Q: What surface does this minibinder cover on its target?

A: The target is a DUF718 domain-containing protein from Pseudomonadota. The binder's first helix lies against a helix and a strand of the target, while the loop that follows and the second helix meet a target loop rich in charged residues. All structures and outcomes here are computed predictions, with no binding measurements behind them.

Q: The target sequence is: MKKLSIIRFKPKPECFDDFLENVRANSRESRTANPPTHYLMTYGDEIYAIAIRDADVLQENASKGVEWLDTQRHLLQEYNEVDRHTLPVTGDLVED

The 64-residue starting binder is: SRQSPESLFVDLYYTLYDSSNPEKAAKRVLREIAENGHSESPILRPLIREARRIVREAERRRAQ

With that as the baseline, what happens when the binder takes the swaps Glu6 to Lys, Asp18 to Leu and Lys24 to Gly?

A: Predicted binding is reduced. In the baseline, Glu6 touches target Ala55, while Asp18 and Lys24 form salt bridges with target Arg73 and Glu81, respectively. Leucine and glycine cannot make those bridges, a plausible cost, but the candidate has no reliable placement to inspect.

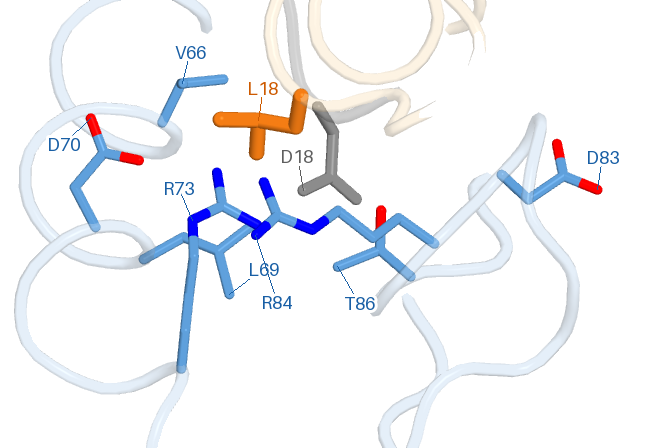
Asp18 to Leu is overlaid on the baseline's pose, with the old side chain gray, the new one orange and target residues, including Arg73 and Thr86, blue. Each close-up shows one of several predicted models, with close polar atoms joined by dashes; the description keeps to bonds found in a majority of the models.

Q: What about Phe9 to Tyr, Asp11 to Asn and Tyr13 to Leu?

A: This candidate underperforms in silico, and its position is uncertain. Asp11 normally hydrogen-bonds to the backbone and side chain of target Thr90, and Tyr13 covers target Ala62, Ser63 and Val66. A neutral amide may accept those bonds less well, and leucine may cover less surface.

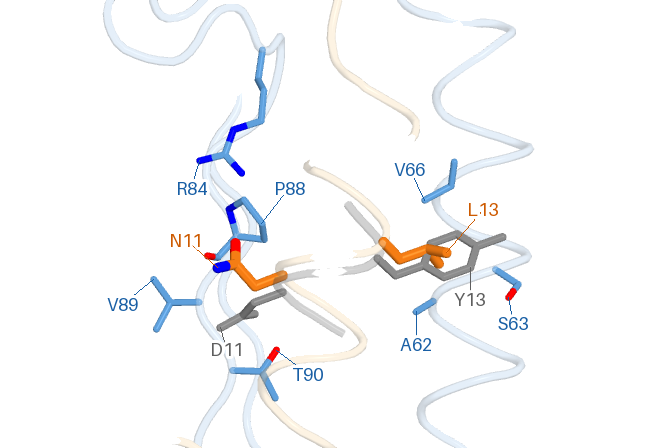
Asp11 to Asn and Tyr13 to Leu are shown with target Ala62, Val66 and Thr90.

Q: And Asp11 to Asn with Ser20 to Ala and Ile43 to Ala?

A: The predicted effect is negative, with no dependable complex. Besides altering Asp11, this removes the Ser20 hydroxyl that bonds to target Glu78 and Arg84. Ile43 only grazes target Gln59, but none of the swaps can be singled out.

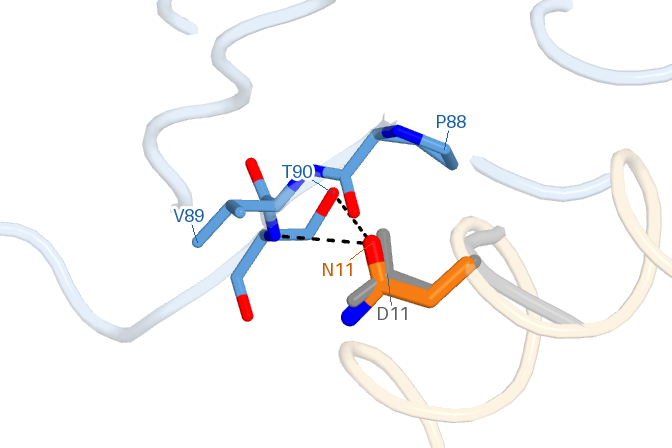
Asp11 to Asn appears beside target Pro88, Val89 and Thr90.

Q: How do Val10 to Leu, Asp18 to Gln and Ser20 to Asp fare?

A: Predicted binding is essentially unchanged, so the baseline stays. Leu10 rests on target Leu58 and Thr90, as valine does. Gln18 exchanges the salt bridge to target Arg73 for a hydrogen bond. Asp20 gains a bridge to target Arg84 but sits near the negative charge of target Glu78, and Tyr14 loses some packing. Gains and losses may cancel.

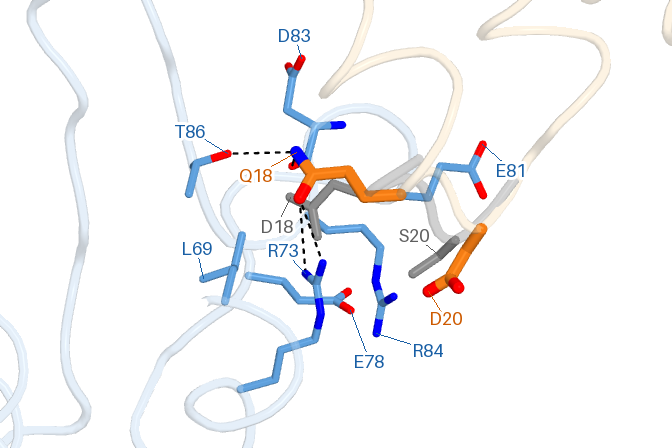
Asp18 to Gln and Ser20 to Asp are drawn with target Arg73, Glu78 and Arg84.

Q: What comes of Gln3 to Glu, Ser20 to Asp and Asn21 to Tyr?

A: The combination is expected to reduce affinity. Baseline Gln3 bonds to the backbone of target Thr90, and Asn21 to target Glu81. Added negative charge and a bulky ring might sit poorly by the target's acidic loop, though the new contacts are unresolved.

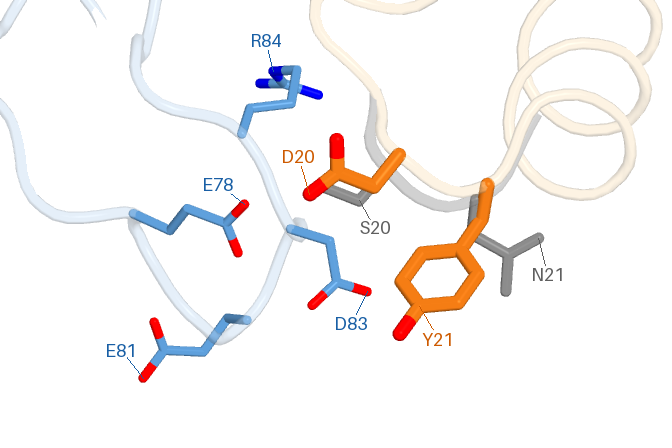
Ser20 to Asp and Asn21 to Tyr are shown near target Glu78, Glu81 and Arg84.

Q: What about Phe9 to His, Ser19 to Ala and Ser20 to Leu?

A: This candidate outperforms in silico and becomes the baseline. His9 still touches target Gln59, and Ala19 stays against target Val82 without serine's hydrogen bonds. Leu20 gives up side-chain hydrogen bonding and lies along target Glu78, Glu81 and Arg84. Charged residues have hydrocarbon stems, which may suit leucine, although its contribution is not isolated.

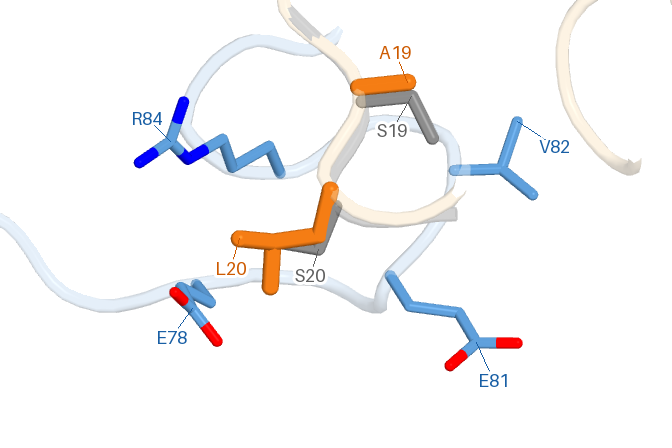
Ser20 to Leu and Ser19 to Ala appear with target Glu78, Glu81, Val82 and Arg84.

Q: From there, what do Gln3 to Met, Ser7 to Ala and Asp18 to Gly do?

A: Together they are predicted to be deleterious. Ala7 keeps its contact with target Thr90, but Met3 loses the hydrogen bond to that residue's backbone. Gly18 forfeits the bridge to target Arg73 and the bond to the backbone of target His85. Those losses, perhaps with glycine loosening the helix, could explain the result.

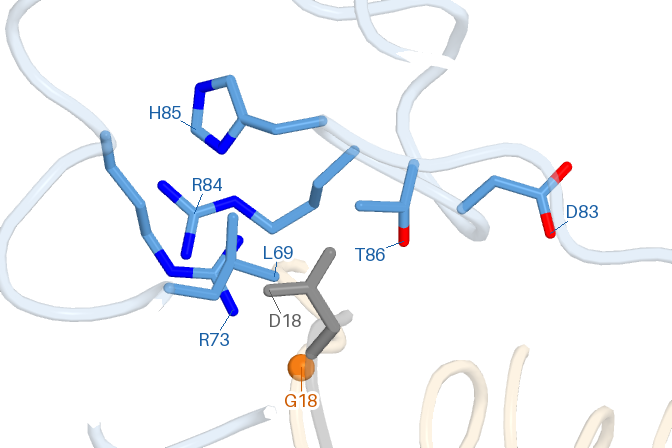
Asp18 to Gly is shown with target Arg73, Arg84 and His85.

Q: And Glu6 to Asp, His9 to Met and Tyr13 to Phe?

A: Predicted binding is sharply reduced, and the binder cannot be placed with confidence. The original residues line the target helix, touching its Ala55, Gln59 and the patch around Ala62. Phenylalanine keeps the ring, so the tyrosine hydroxyl may matter, but aspartate's weaker preference for helices could also contribute.

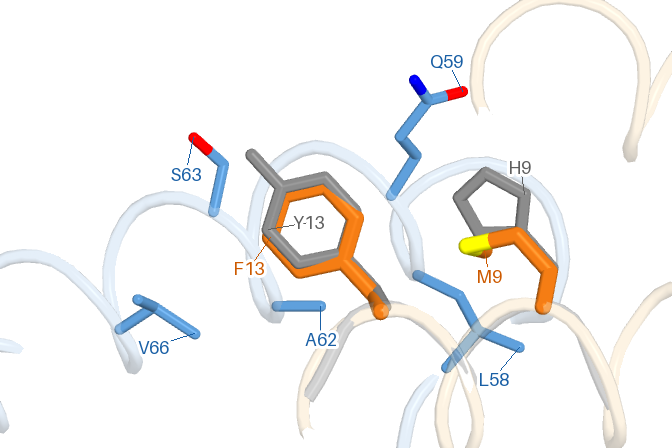
Tyr13 to Phe and His9 to Met are drawn beside target Gln59, Ala62 and Ser63.

Q: How about His9 to Arg, Val10 to Ile and Tyr13 to Leu?

A: The predicted effect is strongly negative, again without a trustworthy arrangement. Val10 nestles among target Leu58, Gln59 and Thr90. Enlarging it while removing the rings at binder positions 9 and 13 may spoil the fit between the helices.

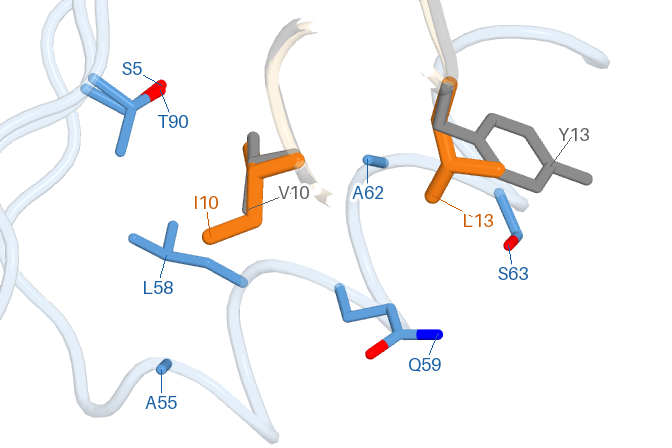
Val10 to Ile and Tyr13 to Leu appear with target Leu58, Ala62 and Thr90.

Q: What happens with Glu32 to Leu, Ile54 to Val and Val55 to Ile?

A: Predicted binding is greatly improved, and all three swaps enter the baseline. They lie in the binder's second and third helices, with no lasting target contact before or after. Elsewhere, Tyr14 regains target Thr86 and Pro88, and Asp18 regains target Leu69, while some contacts with the target loop disappear. The contacts do not readily explain so large a gain; better support for the binding helix is one possibility.

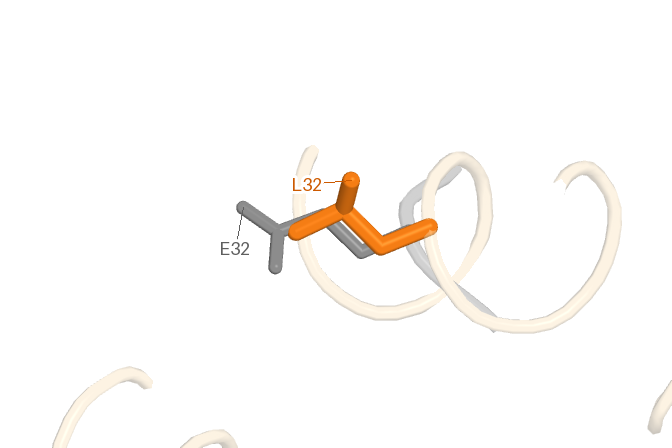
Glu32 to Leu is shown with no target residue near enough to draw.

Q: What about Tyr17 to Phe, Ala19 to Leu and Arg28 to Ser?

A: This candidate underperforms badly in silico, leaving its contacts uncertain. Serine cannot replace the salt bridge from Arg28 to target Asp83. Tyr17, which touches target Val66, loses its hydroxyl, and leucine may crowd the spot where Ala19 just brushes target Val82 and Arg84.

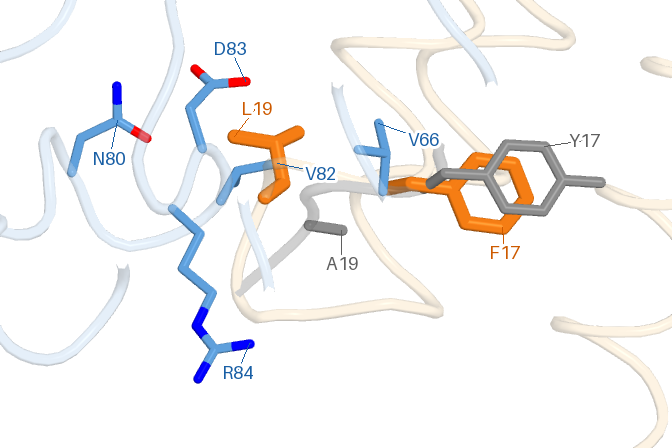
Tyr17 to Phe and Ala19 to Leu are overlaid on the baseline's pose near target Val66, Val82 and Arg84.

Q: And Tyr17 to Phe with Asp18 to Gln and Ile43 to Leu?

A: That set is expected to reduce affinity substantially, and no clear binding mode emerges. Asp18 pairs with target Arg73 and bonds to target His85 and Thr86, a network that a longer, neutral side chain may disturb. Yet Gln18 also appears in the earlier neutral candidate, so its cost may depend on context, or the other swaps may be responsible.

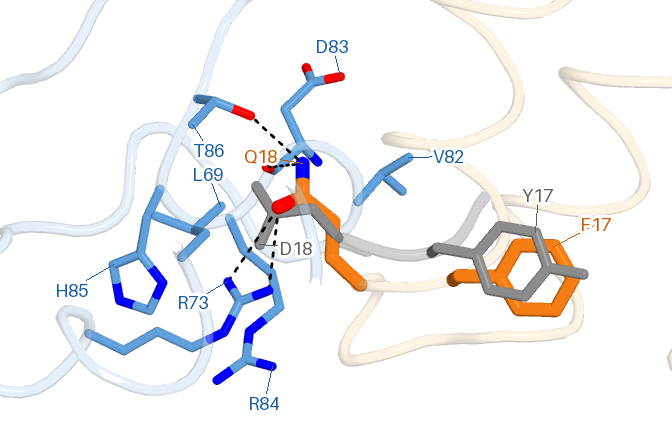
Asp18 to Gln and Tyr17 to Phe are drawn with target Arg73, His85 and Thr86.

Q: How do Ser7 to Val, Asp11 to Asn and Leu20 to Val fare?

A: They are predicted to be highly deleterious, with no reliable placement. Ser7 and Asp11 both meet target Thr90, and valine may be too short to match Leu20 along the target loop. Every candidate with Asn11 so far underperforms, which suggests the carboxylate matters, though other swaps always accompany it.

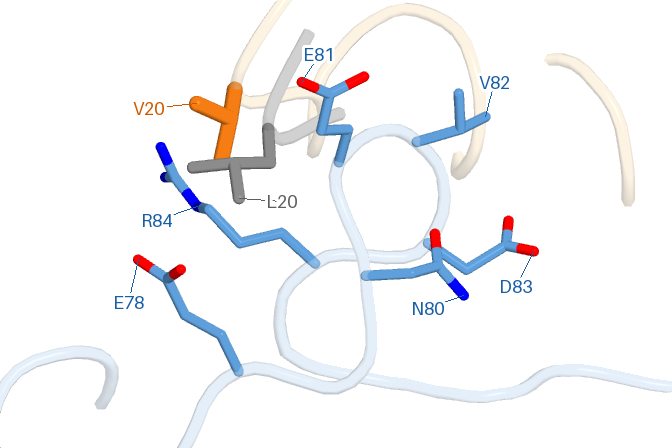
Leu20 to Val appears beside target Glu78, Glu81 and Arg84.

Q: What comes of Ser4 to Asn, Glu6 to Lys and Asp18 to Glu?

A: Predicted binding is greatly reduced, and the new geometry is unresolved. Glutamate keeps the charge of Asp18 but may overshoot its partners. The other swaps alter a hydrogen-bonding partner of target Lys3 and reverse a charge beside target Ala55, so length is only one possible cause.

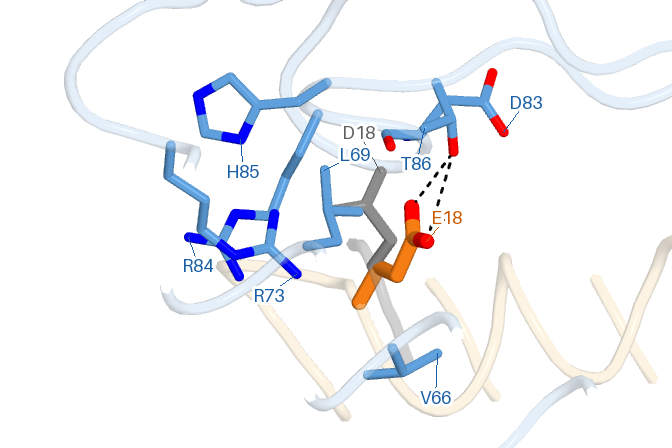
Asp18 to Glu is shown with target Leu69, Arg73, His85 and Thr86.

Q: What about His9 to Phe, Leu12 to Ala and Arg61 to Glu?

A: This combination is expected to enhance affinity and becomes the baseline. Phe9 keeps histidine's contact with target Gln59 and also reaches target Ala62, plausibly burying more nonpolar surface. Ala19 gains a backbone hydrogen bond to target Arg84, while Tyr17 leaves target Val66. Binder positions 12 and 61 have no persistent target contact either way, but may act indirectly.

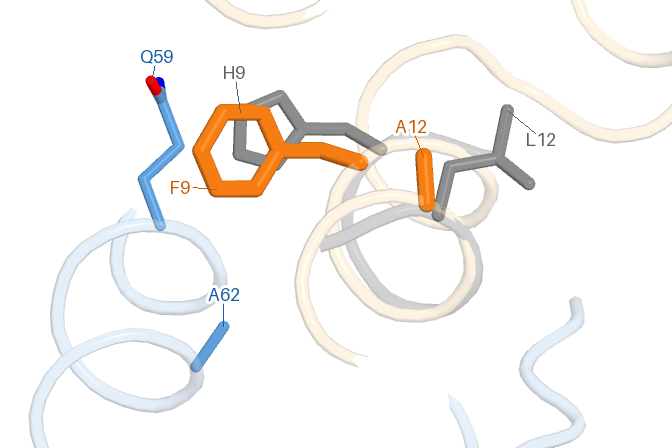
His9 to Phe and Leu12 to Ala are drawn with target Gln59 and Ala62.

Q: And Gln3 to Glu, Leu20 to Ser and Lys24 to Ile?

A: The predicted effect is strongly negative. Glu3 loses the bond to the backbone of target Thr90. Ser20 bonds to the backbone of target Asp83 but lacks leucine's packing, and Ile24 gives up both the bridge to target Glu81 and the contact with target Val82. The new hydrogen bonds apparently fail to compensate.

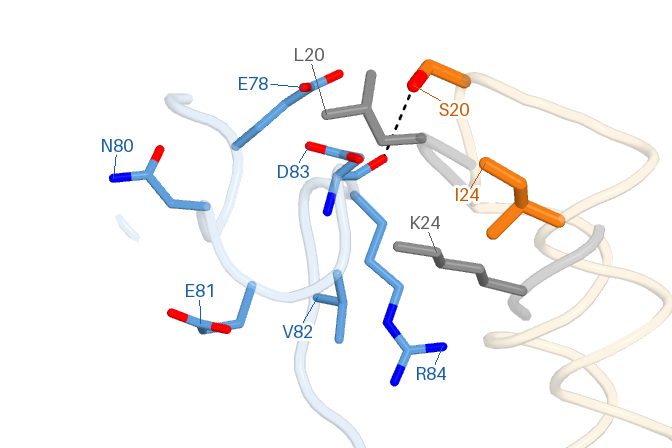
Leu20 to Ser and Lys24 to Ile appear with target Glu81, Val82 and Asp83.

Q: Which design comes out best overall?

A: The baseline carrying Leu12 to Ala, Ser19 to Ala, Ser20 to Leu, Glu32 to Leu, Ile54 to Val, Val55 to Ile and Arg61 to Glu, with Phe9 restored. It far outperforms the start in silico, and its interface is confidently predicted.

Its sequence is: SRQSPESLFVDAYYTLYDALNPEKAAKRVLRLIAENGHSESPILRPLIREARRVIREAERERAQ

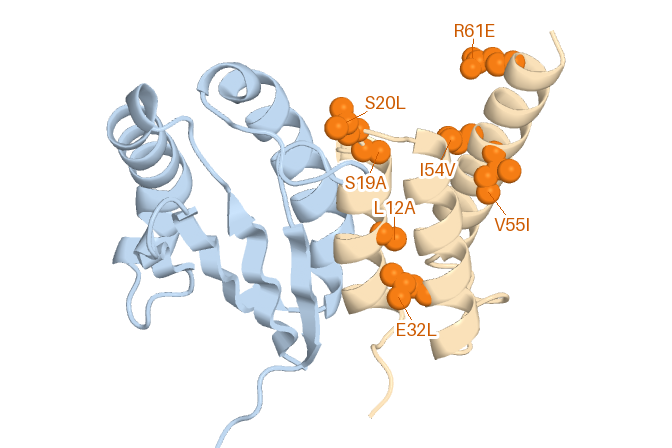
The final complex shows the target in pale blue and the binder in pale orange, with side chains that differ from the start as orange spheres.

Q: So what does this target want from a binder?

A: The predictions favor a helix that lays Phe9, Val10, Tyr13 and Tyr14 over the largely nonpolar surface around target Leu58, Ala62, Val66 and Pro88. Beside them belong short acidic side chains: Asp11 for target Thr90, and Asp18 for target Arg73, His85 and Thr86. Gln3 and Ser4 add hydrogen bonds at one end. At the other, the favored design has leucine at position 20 against the target's charged loop, with Lys24 and Arg28 pairing with target Glu81 and Asp83.

Positions away from the interface also deserve attention, since the largest predicted gain comes from there. Because the swaps come in groups, single-residue lessons remain inferences, but the predictions argue against neutralizing Asp11, replacing Tyr13, shortening Leu20 or removing the salt bridges to the target loop, and no candidate that replaces Asp18 outperforms its baseline.